User: The target is a DUF3617 family protein from Agrobacterium.

Target sequence: MGYLKTTVAVAAFSLVFVGTFASANEDSILGTWRGKYAESCKAVEDVTTEHFIKIGKNKTIGYEGECDVIRQTKKQGVHELQILCEAEGETVRDTLKIKVFSRDQISINGETYDRCK

Starting antibody Fv: VH: QVQLVQSGAEVKKPGSSVKVSCKASGGSSSFRIFGWVRQAPGQGLEWVGSVISLFGKANYARKFQGRVTITADKSSNIAYMELTSLRFEDTAVYYCARHVRDPDQSFFAPGGRSMDVWGQGTTVTVSS VL: QSALTQPPSASGSPGQSVTISCTGTYNDPGKDDYYSWYQQHAGKVPKLMIFEDNKRPSGVPDRFSGSKSGNTASLTVSGLQAEDEADYYCSSKYISRPVIVFGGGTKLTVL

Backbone model:
């Protein structure tokens, strides 16, 4: 690839890289996360536990439903996601405060979660 | 106000099946979790199972596992409970109910699974 | 036989207070999770009286209160009135699984 023409960064390119793919795809909070009371990631998959959250770029998904991610900020190593959820026929705003301990362990609002897969 | 209206009484023979419906209507009727609770004559309340509308997945009490199917149709706001291989001891009033979460808690914090809106009940009688 | 144990009956005179207990076993439903309480008059559908251990739905009088200590939840009915005569059920779930359990019920008699 780089042997073609402009191998660096686009590096350069292809743009655009350049950092584009790396930075966009390296969000340490994305994924499926099980809480301490979930017996296994299989239980999350089968929805036989309430203790999970799936964090996507634009949505969070839990036992009770989905929420839209309206804003993401990061302050002093803490991610803050502002989410908009539908509950009981009304729209509810909520905030998730997320600390990253490792690639496979975070806390959300003070509760520890482990990555599935 | 939000109401849950259930299908009418059923008389069934042992070994047959029954399917009870529960329609949510009135107010803001977008329900996320429907519960089913039964009460045999002179007995207490017994949870049968619940369905999570978003996932189309249900959780059942162990004693009903393999005989009960609980489903929900999000577009019509109707939940269903089907019980198969009926026995005389399945004679009961079957209630549907809405599970509610505490609006004062974080949306993803697990809460209680209390039931604040109840249907009128559907009497199922299993008789020869 | 439920994993949540209630006395089968309770009684009090008008104006008095009555407390109904609901006890789970250690590591069983109610451990690290919330309790709810339901009232059921004869021939009627159940009505939610208390959720999340001690919260009242709108329209439930404040003479109904809930509490929890250890594995025991309590429903207290103060200022007892004739219309409080009903069956009362506690409910909770297992923390790891959304499996709901009801207590066996307590028949409250107003003397």
């Amino acid at each position: 690839m780089g042997y073609l023409k402009t191998t660096v960064a686009v590096a350069a390119f292809s743009l655009v890289f350049v950092g584009t793919f790396a930075s966009a795809n390296e969000d340490s909070i994305l994924g499926t996360w099980r809480g301490k009371y979930a017996e296994s990631c299989k239980a999350v998959e089968d929805v036989t536990t309430e203790h999970f959250i799936k964090i996507g770029k634009n949505k969070t998904i839990g036992y009770e439903g989905e929420c839209d991610v309206i804003r993401q900020t990061k302050k002093q190593g803490v991610h803050e996601l502002q989410i908009l959820c539908e509950a009981e026929g009304e729209t509810v705003r909520d905030t998730l405060k997320i600390k990253v301990f490792s690639r496979d362990q975070i806390s959300i609002n003070g509760e520890t979660y482990d990555r599935c897969k | 106000q939000v109401q849950l209206v259930q299908s009418g009484a059923e008389v069934k023979k042992p070994g047959s099946s029954v399917k009870v419906s529960c329609k949510a209507s009135g107010g803001s009727s977008s329900f996320r979790i429907f519960g089913w609770v039964r009460q045999a004559p002179g007995q207490g309340l017994e949870w049968v199972g619940s369905v999570i509308s978003l996932f189309g997945k249900a959780n059942y009490a162990r004693k009903f596992q393999g005989r009960v199917t609980i489903t929900a149709d999000k577009s019509s706001n109707i939940a269903y409970m089907e019980l198969t291989s009926l026995r005389f001891e399945d004679t009961a009033v079957y209630y549907c109910a809405r599970h509610v979460r505490d609006p004062d808690q974080s949306f993803f914090a697990p809460g209680g699974r209390s039931m604040d809106v109840w249907g009128q009940g559907t009497t199922v009688t299993v008789s020869s | 036989q439920s994993a949540l144990t209630q006395p089968p009956s309770a009684s009090g005179s008008p104006g008095q207070s009555v407390t109904i207990s609901c006890t789970g076993t250690y590591n069983d439903p109610g451990k690290d999770d919330y309790y709810s309480w339901y009232q059921q008059h004869a021939g009627k559908v159940p009505k939610l009286m208390i959720f999340e251990d001690n919260k009242r739905p709108s329209g439930v009088p404040d003479r109904f209160s809930g509490s929890k200590s250890g594995n025991t939840a309590s429903l207290t009915v103060s200022g007892l009135q004739a219309e409080d005569e009903a069956d009362y059920y506690c409910s909770s779930k297992y923390i790891s699984r959304p499996v709901i359990v009801f207590g066996g019920g307590t028949k409250l008699t107003v003397l």

All structures and outcomes here are computed, and none is confirmed by experiment.

The first round is H:F55V (H: and L: mark the binder's heavy and light chains, each numbered sequentially; target residues have no prefix). Does this swap make the binder less effective?

Advisor: Yes, it is predicted to be less effective. In CDR-H2, H:F55 rests against V47, F52, I61, G62 and Y63, whereas valine only grazes Y63 and G65. It is probably too small to cover this largely hydrophobic patch. The starting design remains the incumbent.

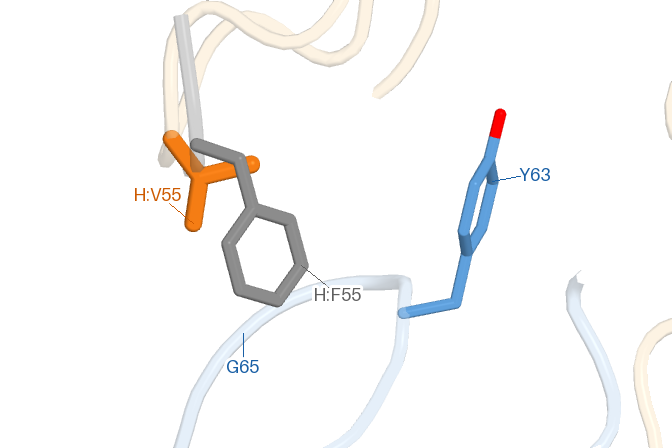
H:F55V near Y63 and G65, with the old binder laid onto the new pose, the old side chain gray, the new one orange and target residues blue. Here and below, any dashes link polar atoms that lie close in one sampled model; only those that persist from model to model count as bonds in the text.

User: Does H:F107K push affinity up or down?

Advisor: Down, in the prediction. H:F107 in CDR-H3 lies against E64, C67 and C85, and its backbone hydrogen-bonds to D94. Lysine trades all this for contact with V92, and neighbouring H:F108 loses part of its packing. A charged chain seems a poor substitute for a ring beside the cysteines, so phenylalanine stays.

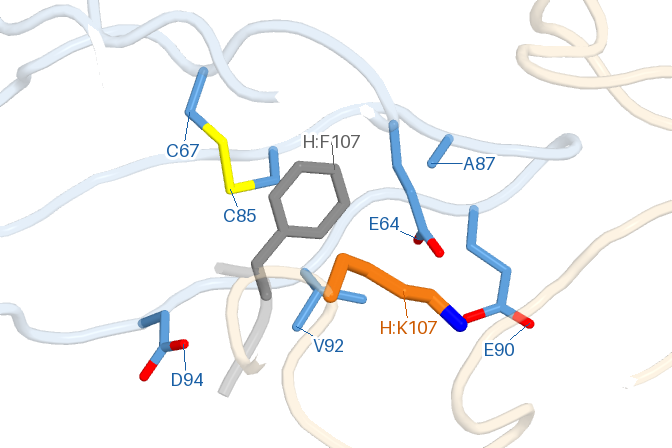
H:F107K with E64, C67, C85, V92 and D94.

User: How does H:L54Y compare with the incumbent?

Advisor: It outperforms the incumbent in predicted affinity. Leucine at this CDR-H2 position touches G65 and E66. Tyrosine keeps those contacts, reaches I61 and hydrogen-bonds to E66, so its longer reach and polar tip plausibly explain the gain. H:L54Y is carried forward.

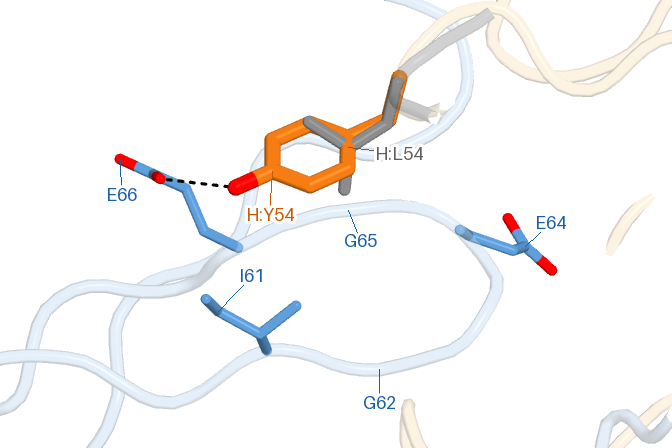
H:L54Y with I61, G65 and E66.

User: Does H:S28G weaken or strengthen the association?

Advisor: Neither, as modelled. H:S28 in CDR-H1 touches G89 and hydrogen-bonds to its backbone, while glycine hardly reaches it. That bond appears dispensable, and the incumbent stands.

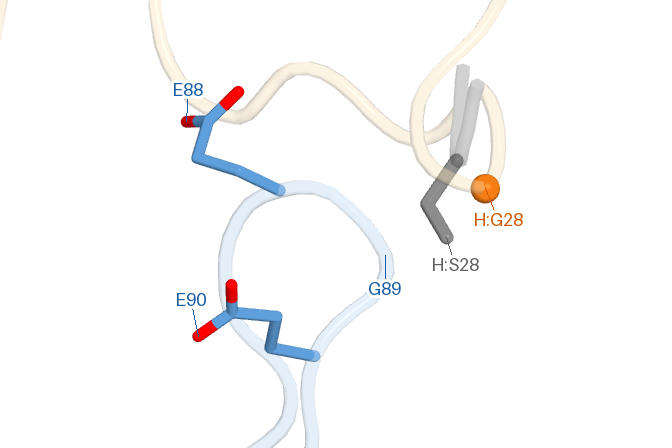
H:S28G beside E88, G89 and E90.

User: Would you expect L:K93H to help the binder engage the target?

Advisor: No, predicted engagement seems unaffected. The salt bridge from L:K93 in CDR-L3 to E50 becomes a hydrogen bond, which may be an adequate replacement. Elsewhere, new packing on Y37 accompanies the loss of the L:I95 backbone bond to H51. Lysine stays.

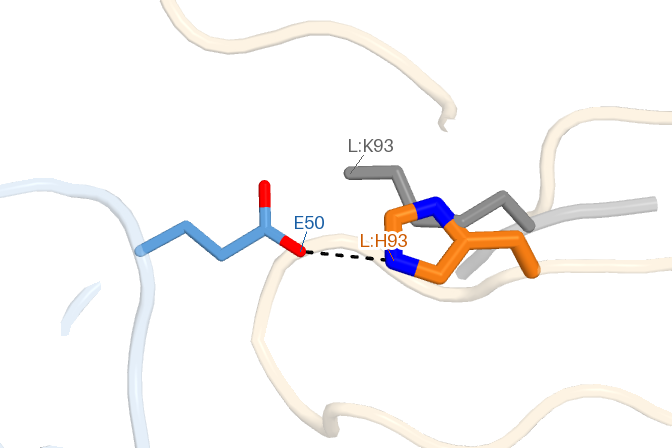
L:K93H beside E50.

User: Is binding enhanced by L:S96L?

Advisor: No, computed binding is essentially unaltered. In the incumbent, this CDR-L3 serine only brushes Y37 and T49. Leucine settles against Y37, but the added hydrophobic contact brings no evident benefit, and the swap is dropped.

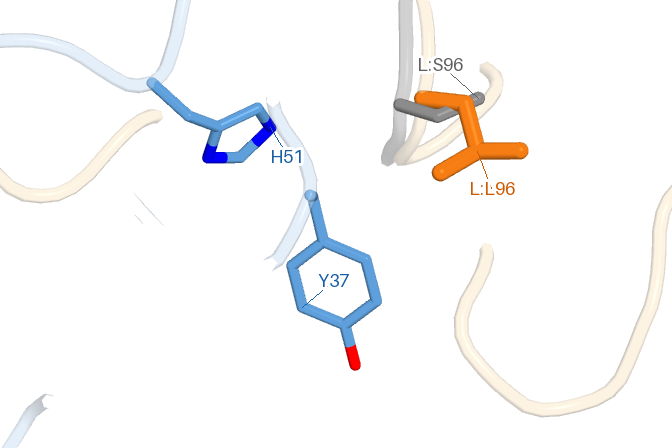
L:S96L with Y37 and H51.

User: Does H:I52V render the binder less effective?

Advisor: No, it is predicted to bind more effectively. Both side chains at this CDR-H2 position lean on Y63, and some packing disappears elsewhere, including that of H:R113 on Y63. The contacts do not explain the gain. H:I52V joins H:L54Y in the incumbent.

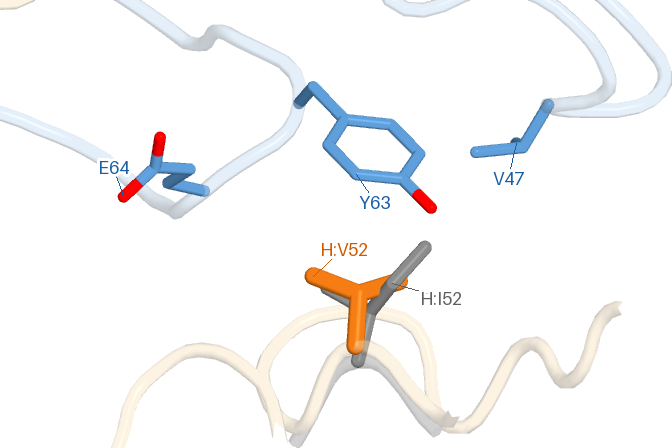
H:I52V with V47, Y63 and E64.

User: Does L:R97H move affinity up or down?

Advisor: In neither direction, the prediction suggests. Arginine here in CDR-L3 skims T48 and E50, and histidine skims E39 and T48. Neither engages the target closely, which probably makes the exchange unimportant. The incumbent is unchanged.

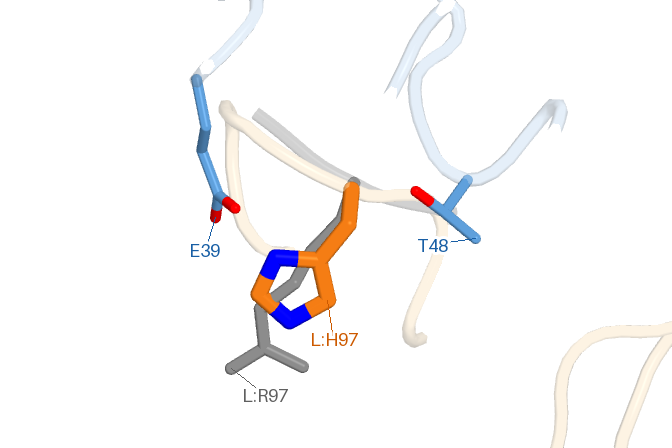
L:R97H near E39 and T48.

User: This round pairs H:F108Y with L:P98L. How does the variant compare with the incumbent?

Advisor: It comes out ahead in predicted affinity. In CDR-H3, H:Y108 keeps the phenylalanine's contacts with I53, T60, I61, G62, C67, I83 and L96, and adds hydrogen bonds to the side chain and backbone of T60. In CDR-L3, L:L98 retains the proline's contacts with E50 and Y63 and extends to T48 and T49.

Either the polar bonds or the broader packing could help, but this round cannot separate them. Both swaps are carried forward.

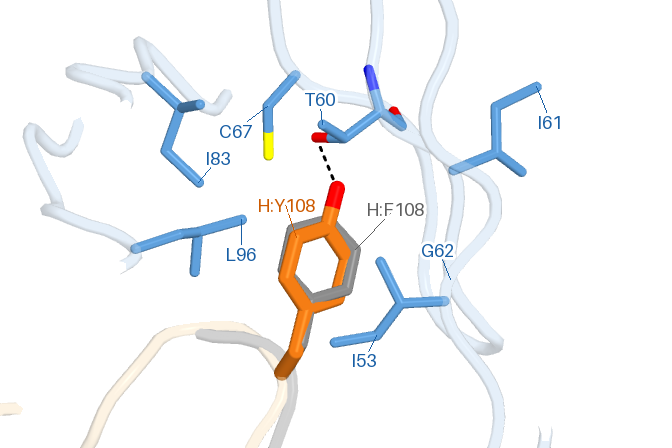
H:F108Y among I53, T60, I61, G62, C67, I83 and L96.

User: Does H:S106R weaken or strengthen the association?

Advisor: It is predicted to do neither. This CDR-H3 serine hydrogen-bonds to D94, whereas arginine forms a salt bridge there and touches N109. Meanwhile H:Y108 loses its hold on T60, so gains and losses may cancel. Serine stays.

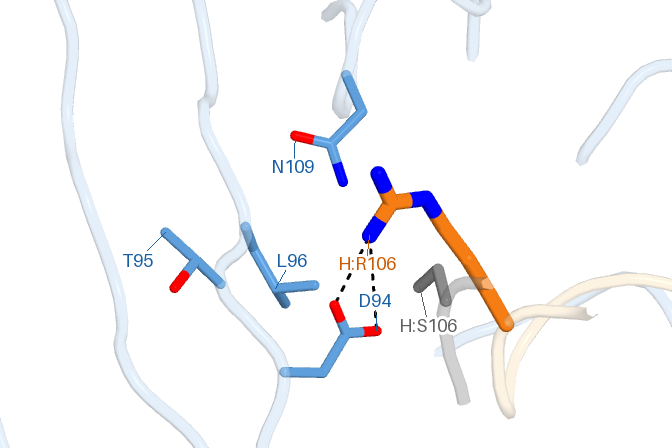
H:S106R with D94 and N109.

User: Should H:S28A together with H:Y108L help engagement?

Advisor: No, modelled engagement seems unaffected. Alanine gives up the H:S28 bond to G89. Leucine keeps I53 and L96 and picks up the target's I108, but loses the tyrosine's other contacts, including the T60 bonds. The contacts leave it unclear why this costs so little. Neither swap is kept.

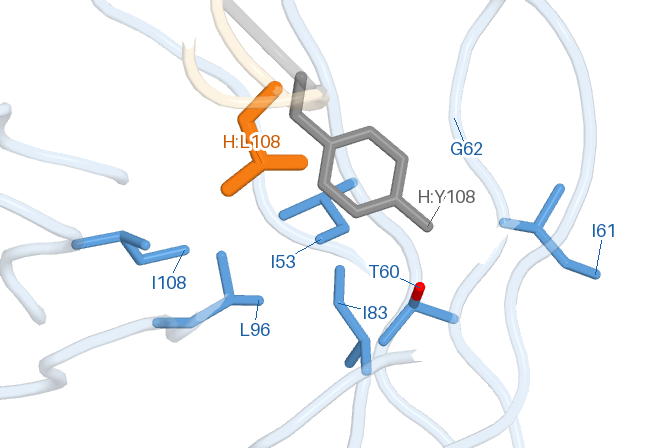
H:Y108L with target residues I53, T60, L96 and I108.

User: Does H:I33P enhance binding?

Advisor: No, predicted binding is greatly diminished. H:I33 in CDR-H1 rests on E64, while proline makes no lasting target contact, and adjacent H:R32 loses its packing on E64 and A87. Proline restricts the backbone and lacks an amide hydrogen, so a disturbed loop may explain the size of the drop. Isoleucine stays.

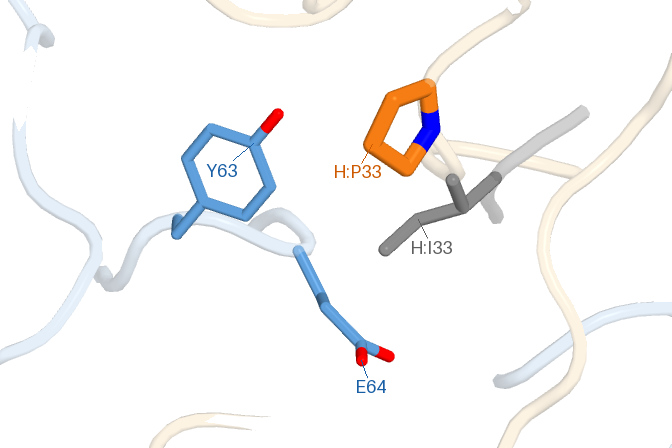
H:I33P near Y63 and E64.

User: Does H:Y108N make the binder less effective?

Advisor: No, it is predicted to be about equally effective. Asparagine touches only G62, giving up the tyrosine's broad hydrophobic packing and its T60 bonds. The contacts do not account for this tolerance, which warns against assuming that a well-packed residue is essential. The incumbent keeps tyrosine.

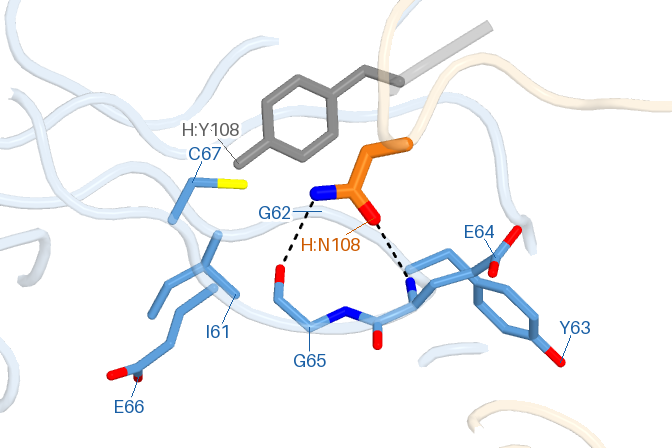
H:Y108N with I61, G62, Y63 and C67.

User: Do H:R32Y and L:S96Y together push affinity up or down?

Advisor: Neither way, as computed. H:R32 in CDR-H1 touches A87 and forms a salt bridge with E64, while tyrosine lies against E88 and G89 instead. L:Y96 keeps the serine's current contact with Y37 and adds E39. Elsewhere H:S28 gains hydrogen bonds, but the H:R98 salt bridge to E88 and the H:S106 bond to D94 disappear. It looks like an even trade, and neither swap is adopted.

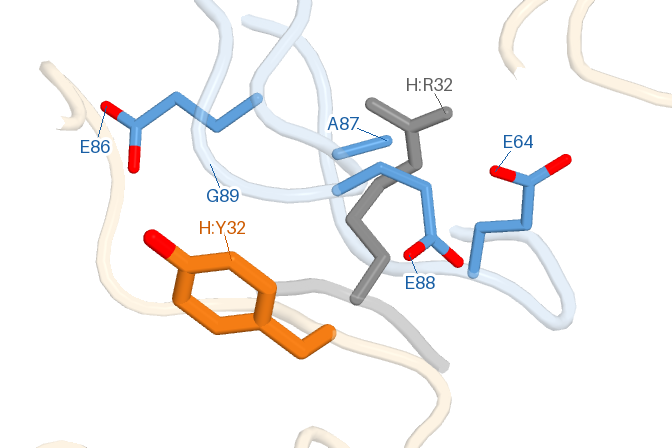
H:R32Y with E64, A87, E88 and G89.

User: How does H:F55L compare with the incumbent in affinity?

Advisor: It falls short in the prediction. H:F55 now spans V47, F52 and Y63, and leucine retains only Y63. As with valine, hydrophobic character alone seems insufficient without the ring's reach. Phenylalanine stays.

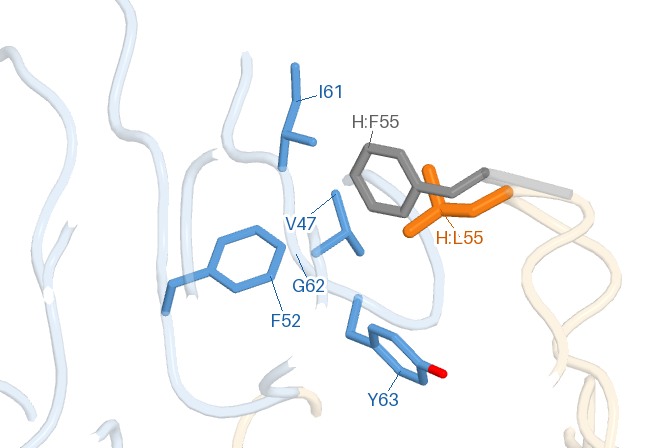
H:F55L with V47, F52 and Y63.

User: Which design is best overall?

Advisor: The incumbent carrying H:I52V, H:L54Y, H:F108Y and L:P98L, which is predicted to bind far better than the start and has a confidently modelled interface.

Its sequence: VH: QVQLVQSGAEVKKPGSSVKVSCKASGGSSSFRIFGWVRQAPGQGLEWVGSVVSYFGKANYARKFQGRVTITADKSSNIAYMELTSLRFEDTAVYYCARHVRDPDQSFYAPGGRSMDVWGQGTTVTVSS VL: QSALTQPPSASGSPGQSVTISCTGTYNDPGKDDYYSWYQQHAGKVPKLMIFEDNKRPSGVPDRFSGSKSGNTASLTVSGLQAEDEADYYCSSKYISRLVIVFGGGTKLTVL

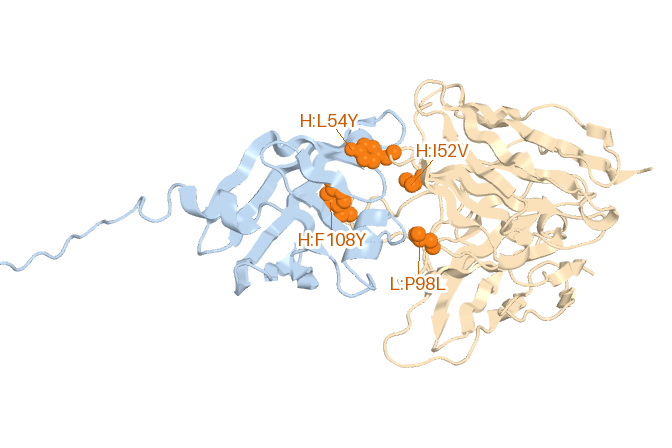
The whole final complex, with the target pale blue, the binder pale orange and side chains that differ from the start as orange spheres.

User: What does this target want from a binder?

Advisor: The predictions favor aromatic side chains around the target's I61 to C67 stretch: phenylalanine at H:55 against V47, F52 and Y63, tyrosine at H:54 reaching I61 and bonding to E66, and phenylalanine at H:107 against C67 and C85. They also prefer valine to isoleucine at H:52, beside Y63.

Tyrosine at H:108 and leucine at L:98 are favored as a pair, although H:108 tolerates smaller residues. Basic side chains meet the acidic E50, E64 and E88 in the model, yet histidine serves about as well as lysine at L:93, and a new salt bridge to D94 brings no net gain. H:28, L:96 and L:97 accept the swaps tried.

The predictions argue against smaller aliphatic residues at H:55, lysine at H:107 and, most strongly, proline in place of H:I33.